# A nanobody against the exposed strand of a Micromonospora ribokinase

The site on this Micromonospora ribokinase posed a mixed chemical problem. An exposed strand offered backbone groups for hydrogen bonding and nonpolar side chains to cover, but it ran out of a turn crowded with aspartates. A binder had to bury the greasy surface without stranding those charges. All structures here were computed, and every outcome is a prediction from a modelled interface, not a measurement.

Target sequence: MLGRHHDDPTVAARELRKLGPRAAVVTAGPRGAAYSDADDTVLVPAQQVNVINTSGAGDTFLGTLAARLAHQFPLFHAVADGVAAATNFVRSGKQQ

Starting nanobody: EVQLVESGGGLVQAGGSLRLSCVASGIGYRIKNMAWYRQPPGNERDWVATIGRKYIVYADSVKGRFTVSRDNAKNTLYLQMNSLEPEDTATYYCWDYINNIWGQGTLVTVSS

In silico complex, binder last:
Amino acid sequence: MLGRHHDDPTVAARELRKLGPRAAVVTAGPRGAAYSDADDTVLVPAQQVNVINTSGAGDTFLGTLAARLAHQFPLFHAVADGVAAATNFVRSGKQQ
Amino acid sequence: EVQLVESGGGLVQAGGSLRLSCVASGIGYRIKNMAWYRQPPGNERDWVATIGRKYIVYADSVKGRFTVSRDNAKNTLYLQMNSLEPEDTATYYCWDYINNIWGQGTLVTVSS
Repeated sequence: MLGRHHDDPTVAARELRKLGPRAAVVTAGPRGAAYSDADDTVLVPAQQVNVINTSGAGDTFLGTLAARLAHQFPLFHAVADGVAAATNFVRSGKQQ
Repeated sequence: EVQLVESGGGLVQAGGSLRLSCVASGIGYRIKNMAWYRQPPGNERDWVATIGRKYIVYADSVKGRFTVSRDNAKNTLYLQMNSLEPEDTATYYCWDYINNIWGQGTLVTVSS
């Protein structure tokens, strides 16, 4: 396996979209997420956080994403909000 | 071959404004999927904004104050920075995240 092809969330999102769905989202943990649709492929990075424990970040991302989709926001908007919410969650301190 | 060169940095008082430019050069190279990052003194690079063909997203810390834009005719990416605060002090970099090409940076210092 040469290069960083499988580690690049933008490549992964673009390839997944080609399999049929109108859009694809690939999460990359502390690096944020990538979103791809017919119009664009966009990296949505996470801002740096000064924390050791990121427990609960994934649940916060998914919960925010689901809430936005339930209110019928566009998927890109929901992904961007999810990354931001996860970042703010880990910055707020207590994940005990 | 392909180069990204940032300019427009400098010293500015808190509350002030600056516009950064990122000029791309290289045969056949066109700015498309770009991001701005910044590196505060003594810290790692941190994300500021992403601009694709259709979508734009900003870090929460700059939302409402910074605006990213692109001039395709000049092959140039811009970052308009308003209401600057001392914590915005950093070296600012543009990044082509599809082709993994970084500029060399331009220093912004915001004094209180």

Numbering is sequential along each chain, not an antibody scheme.

In the starting model, the binder's CDR2 lay along the target's D39 to V44, while CDR3 covered target T10, V42 and L43. Framework residues met target P45, Q47, Q48 and N88. Each design was built on the incumbent, the best so far, and compared with it.

## T50I/Y55F

With T50I/Y55F, the modelled interaction became much weaker. In the binder's CDR2, T50 had hydrogen-bonded to the backbone of target L43 and touched V42. Y55 had bonded to target D37 and lain against Y35, D40, V42 and F76. Both mutations removed a hydroxyl, plausibly costing polar anchors, but the variant had no reliable placement in which to check this.

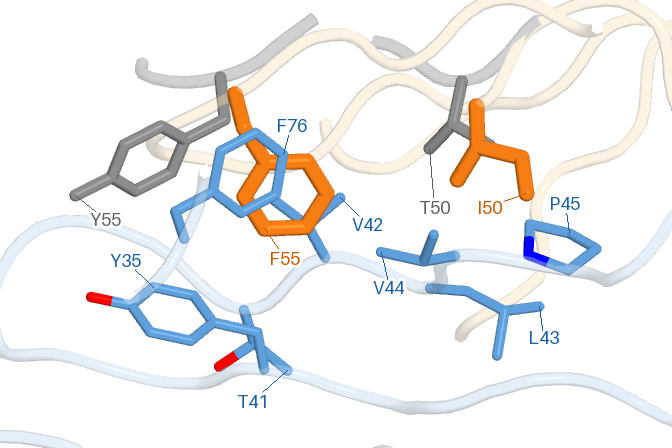
T50I/Y55F laid onto the earlier pose near target Y35, V42, L43 and F76, with old side chains gray, new ones orange and target residues blue. Dashes in these pictures mark polar contacts in a single prediction; the text follows the consensus of the predictions, so the two can differ.

## K54R/Y55S

K54R/Y55S also weakened the predicted interaction sharply. The binder's K54, in CDR2, had formed a salt bridge with target D39. Arginine preserved that charge, whereas serine at 55 was probably too small to cover target V42 and F76. No dependable complex emerged.

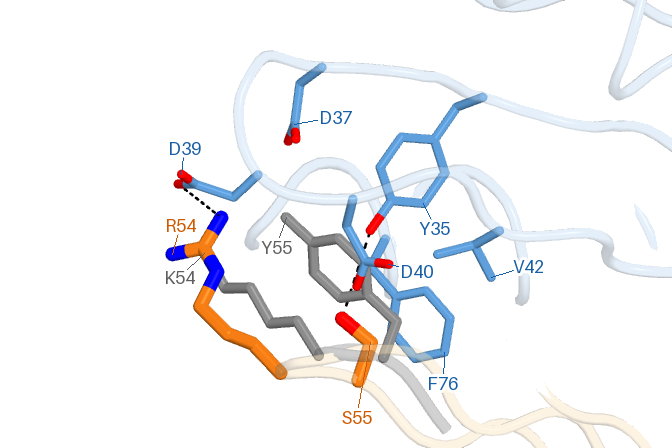
K54R/Y55S beside target D37, D39, D40, V42 and F76.

## Y55D/Y97E

The modelled interaction was far weaker for Y55D/Y97E. The binder's Y97, in CDR3, had rested on target T10, V42 and L43 and bonded to the T41 backbone. Two rings gave way to carboxylates, one facing target D37 and D40. Repulsion and lost packing could both explain why no convincing pose was found.

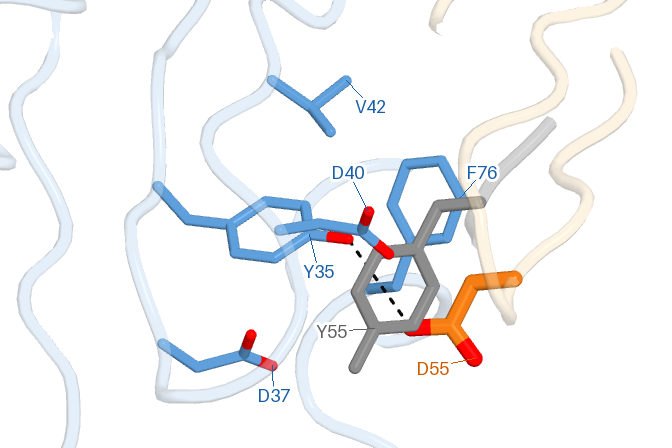
Y55D among target Y35, D37, D40, V42 and F76.

## R30S/K54R

R30S/K54R left the computed interaction much weaker. The binder's R30, in CDR1, had made no persistent target contact, and position 54 kept the charge that had paired with target D39. The old contacts did not explain why the model could no longer dock the nanobody with confidence.

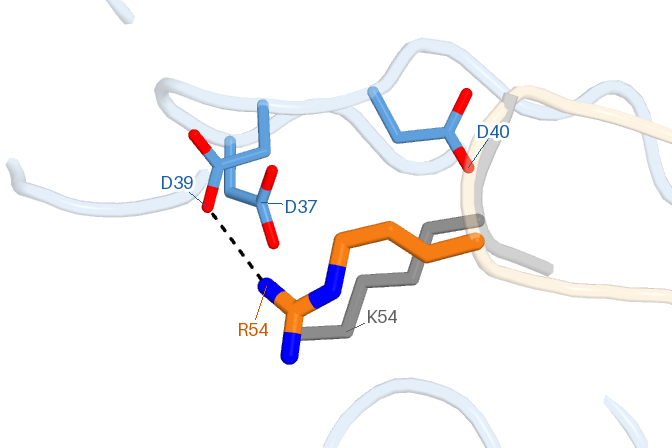
K54R near target D37, D39 and D40.

## G52R/Y97R

A large weakening of the modelled interaction followed G52R/Y97R. The binder's G52, in CDR2, had only grazed target D40 and V42, and may have left little room for a side chain. The other arginine replaced the ring covering target V42 and L43. The placement was too uncertain to reveal new contacts.

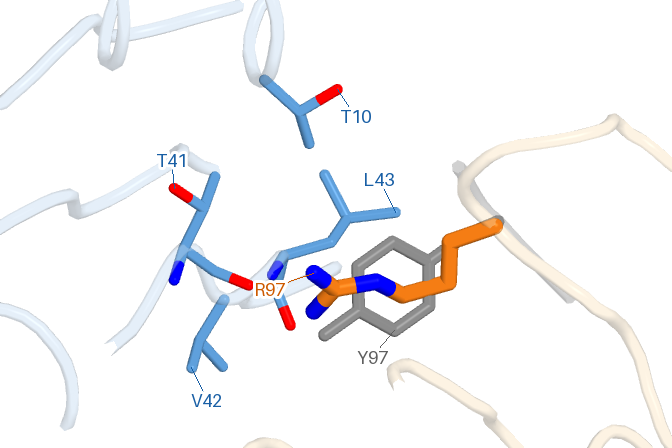
Y97R laid onto the earlier pose beside target T10, T41, V42 and L43.

## Y55W/Y97F

Y55W/Y97F made the predicted interaction far weaker, with no trustworthy pose. Both binder positions stayed aromatic, so rings alone were evidently insufficient. Tryptophan may have been too bulky between target Y35 and F76, and phenylalanine lacked a hydroxyl to offer the target's T41 backbone.

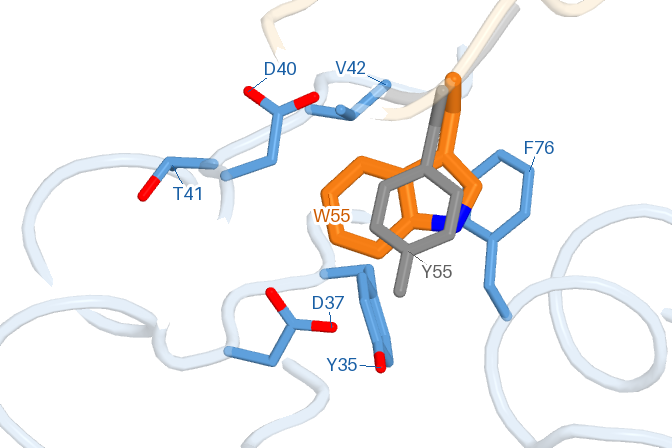
Y55W laid onto the earlier pose near target Y35, D37, D40 and F76.

## Y55P/Y97L

For Y55P/Y97L, the modelled interaction was weaker, and the nanobody docked differently. Its P55 merely brushed target P74, while L97 had left the strand for target F76, H77 and A80. Those new contacts apparently did not make up for the two tyrosines' original ones.

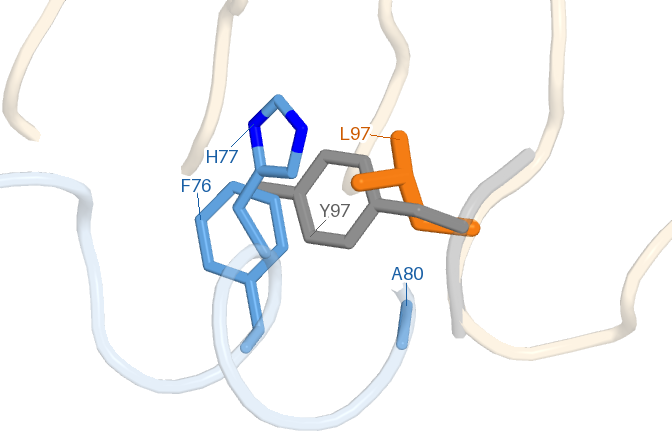
Y97L beside target F76, H77 and A80, with the old binder laid onto the new pose.

## Y55H/N100H

With Y55H/N100H, the modelled interaction became stronger. The binder's H55 gave up the tyrosine's contacts with target Y35 and D37, but still covered V42 and F76, kept the backbone bond to D40 and added another hydrogen bond to that aspartate. In CDR3, N100 had lacked a regular partner, whereas H100 bonded to target D8. Binder K54 lost its packing against target D40.

A compact ring that can donate a hydrogen bond suits a boundary between acidic and nonpolar surface, although either histidine could have supplied the gain. This design became the incumbent.

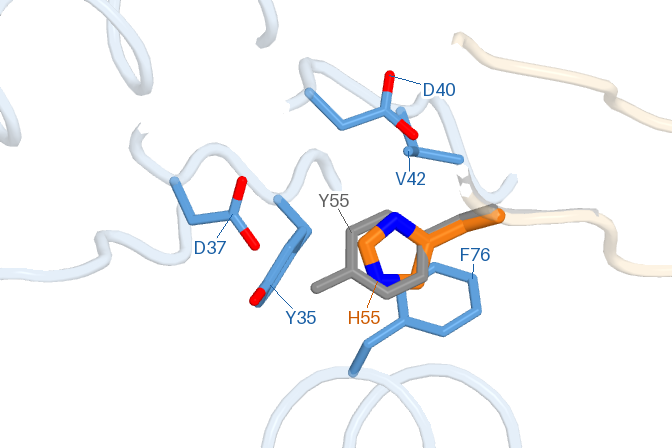
Y55H among target Y35, D37, D40, V42 and F76.

## H55R/H100R

H55R/H100R greatly weakened the predicted interaction. Locally it looked attractive: binder R55 formed salt bridges with target D37 and D40 and bonded to Y35, and R100 paired with target D8. In the framework, however, R45 lost its backbone bond to target Q48 and D60 its bond to target N88, while E44 gained one to Q48. The longer side chains may have shifted how the nanobody sat.

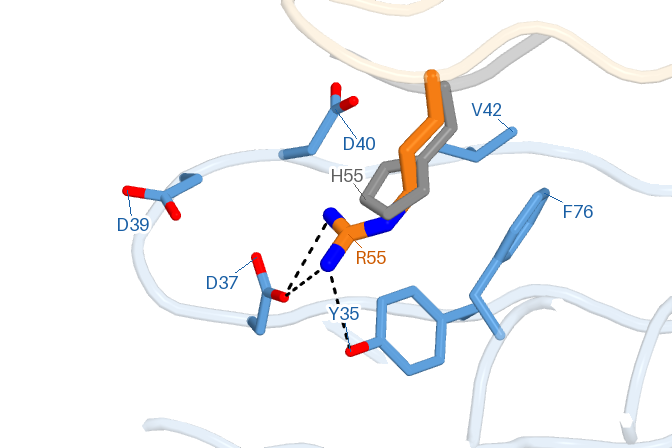
H55R near target Y35, D37, D40 and F76.

## Y97R/N99S

The modelled interaction was also much weaker with Y97R/N99S. Binder R97 still bonded to the target's T41 backbone and added a bond to T10, but no longer covered V42 or L43. S99 lost the asparagine's faint touch on target L2. Binder W95 and I98 came away from target L43 and T41, respectively, and the R45 bond to target Q48 disappeared. Hydrogen bonds seemed a poor substitute for CDR3 packing.

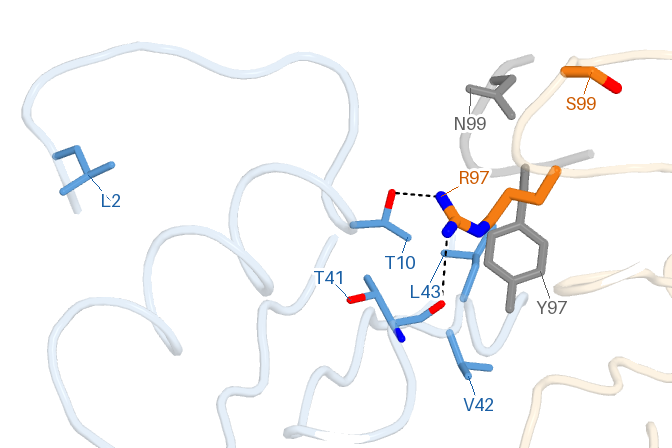
Y97R/N99S near target L2, T10, T41, V42 and L43.

## G52K/H55N

G52K/H55N gave a far weaker computed interaction and no credible docking. Lysine added bulk where the binder's glycine had just reached target D40, and asparagine kept polarity but gave up the ring against target V42 and F76. Crowding or lost coverage could have been responsible.

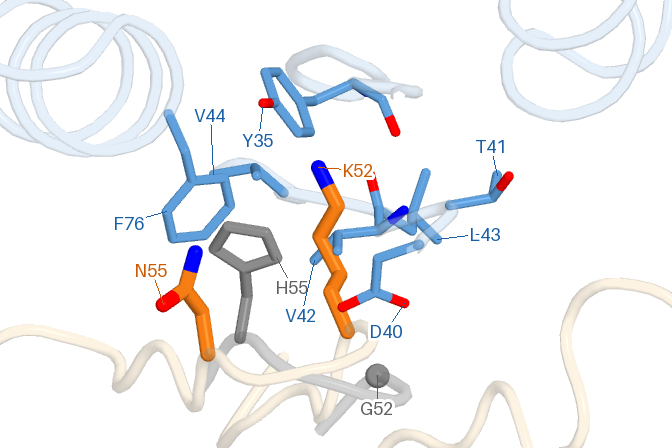
G52K/H55N laid onto the earlier pose near target D40, V42 and F76.

## K54R/H55R

K54R/H55R weakened the modelled interaction. Binder R54 reproduced the lysine's contacts with target D39 and D40, and R55 again formed salt bridges with D37 and D40. The framework bonds from R45 to target Q48 and from D60 to target N88 vanished again. That repetition suggested, without isolating it, that arginine at 55 disturbed the distant end of the interface.

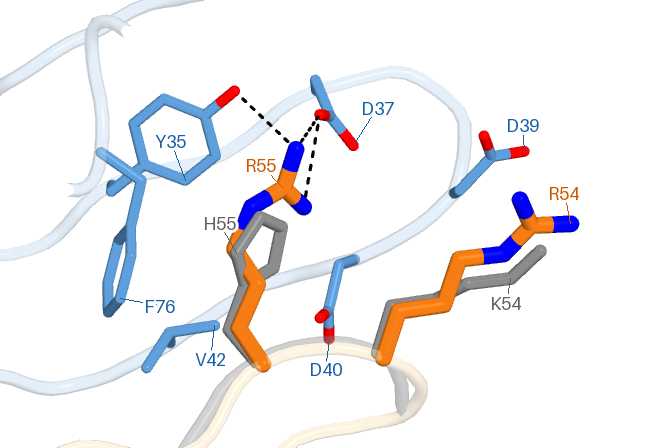
K54R/H55R beside target Y35, D37, D39 and D40.

## H55F/Y97Q

The predicted interaction became much weaker with H55F/Y97Q, and the binder's position was unresolved. Phenylalanine could not donate a side-chain hydrogen bond to target D40, and glutamine offered little flat surface for target V42 and L43. Each probably preserved only half of its predecessor's role.

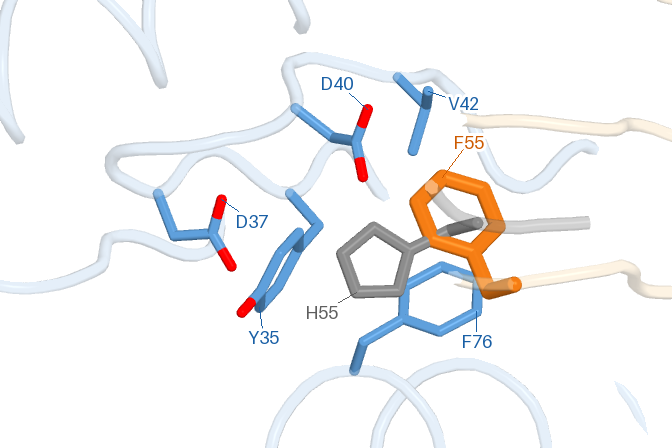
H55F among target Y35, D37, D40, V42 and F76.

## K32D/V57A

K32D/V57A strengthened the modelled interaction. Binder position 32, in CDR1, had no lasting target contact as either residue. In CDR2, A57 still touched target F76 but lost the valine's contact with V44, while binder I98 gained packing on target T10. A smaller side chain may have let the nanobody settle closer, but the contacts did not clearly explain the gain or assign it to one mutation. This design became the incumbent.

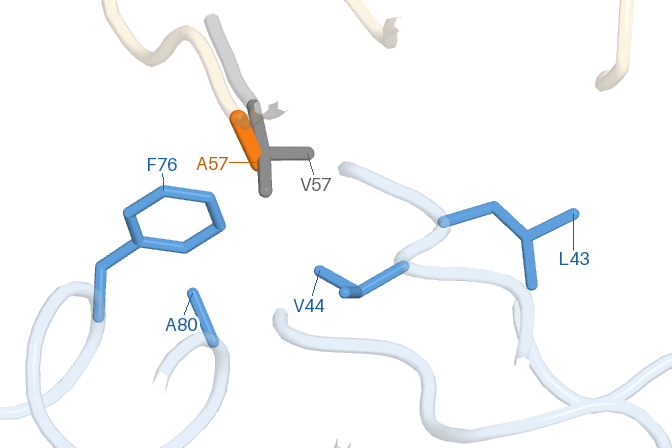
V57A near target L43, V44, F76 and A80.

## N33E/R53G

After N33E/R53G, the modelled interaction was far weaker, with no secure pose. Binder N33, in CDR1, had bonded to the target's T41 backbone, and R53 had used its own backbone to reach target D40. Glutamate brought negative charge toward the acidic turn, and glycine may have loosened CDR2.

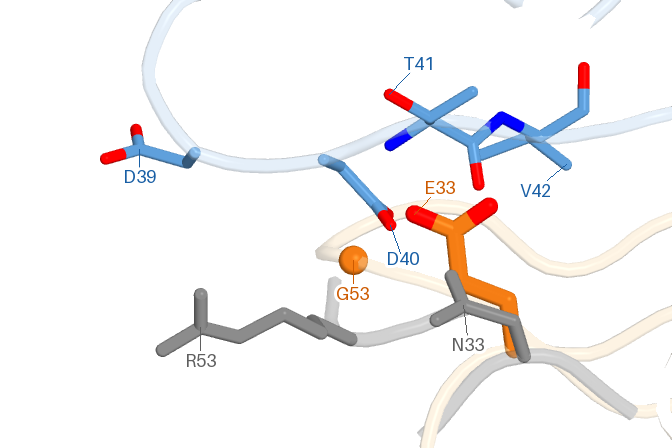
N33E/R53G laid onto the earlier pose near target D39, D40 and T41.

## N33Q/H100S

N33Q/H100S weakened the predicted interaction greatly and yielded no well-defined complex. Glutamine extended the binder amide that had met the target's T41 backbone, while serine shortened the side chain that had reached target D8. Both bonds may have depended on length.

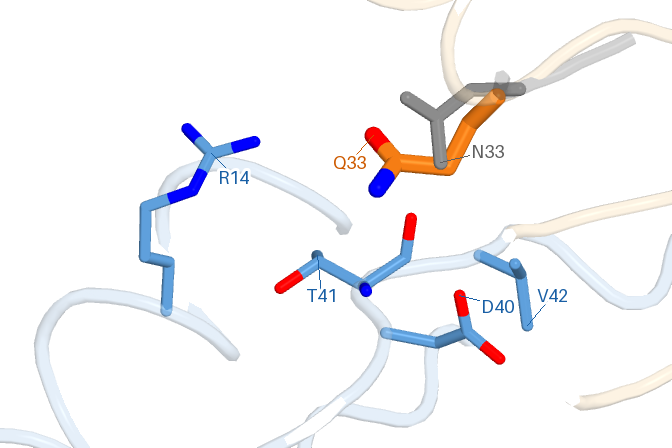
N33Q near target R14, D40, T41 and V42.

## The resulting nanobody

The best design carried K32D/Y55H/V57A/N100H. Its modelled interaction was far stronger than that of the start, although the interface was predicted with only moderate confidence.

Final nanobody: EVQLVESGGGLVQAGGSLRLSCVASGIGYRIDNMAWYRQPPGNERDWVATIGRKHIAYADSVKGRFTVSRDNAKNTLYLQMNSLEPEDTATYYCWDYINHIWGQGTLVTVSS

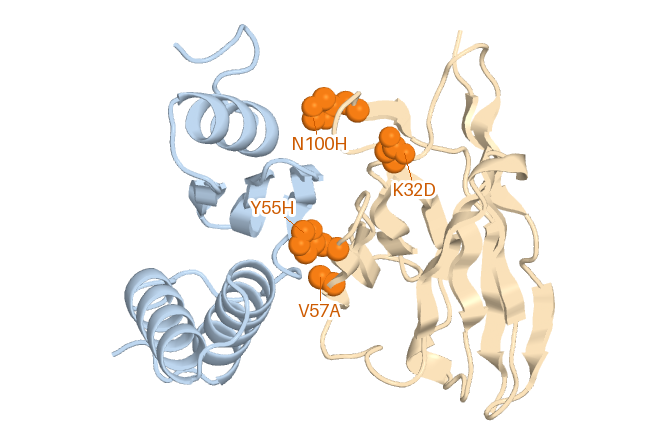
The final complex, with the target pale blue, the binder pale orange and the side chains that differ from the start as orange spheres.

## What this target wants from a binder

The predictions favored a binder that satisfied the target's backbone while covering its nonpolar side chains. Binder N33 and T50 bonded to the T41 and L43 backbone, the main chain of binder 53 to 55 held target D40, and K54 paired with target D39. Position 55 did best as a compact polar ring, bonding to target D40 while packing on Y35, V42 and F76 in the final model. Y97 combined a backbone bond with coverage of the strand, supported by W95 and I98. The best design also had a small residue at 57 and histidine at 100, reaching target D8.

The predictions disfavored designs that enlarged G52, lengthened N33, replaced Y97 or put anything tried other than histidine or tyrosine at 55, though paired mutations left individual blame uncertain. Extra salt bridges did not ensure a stronger modelled interaction, and the favored designs kept the framework seated on target P45, Q47, Q48 and N88.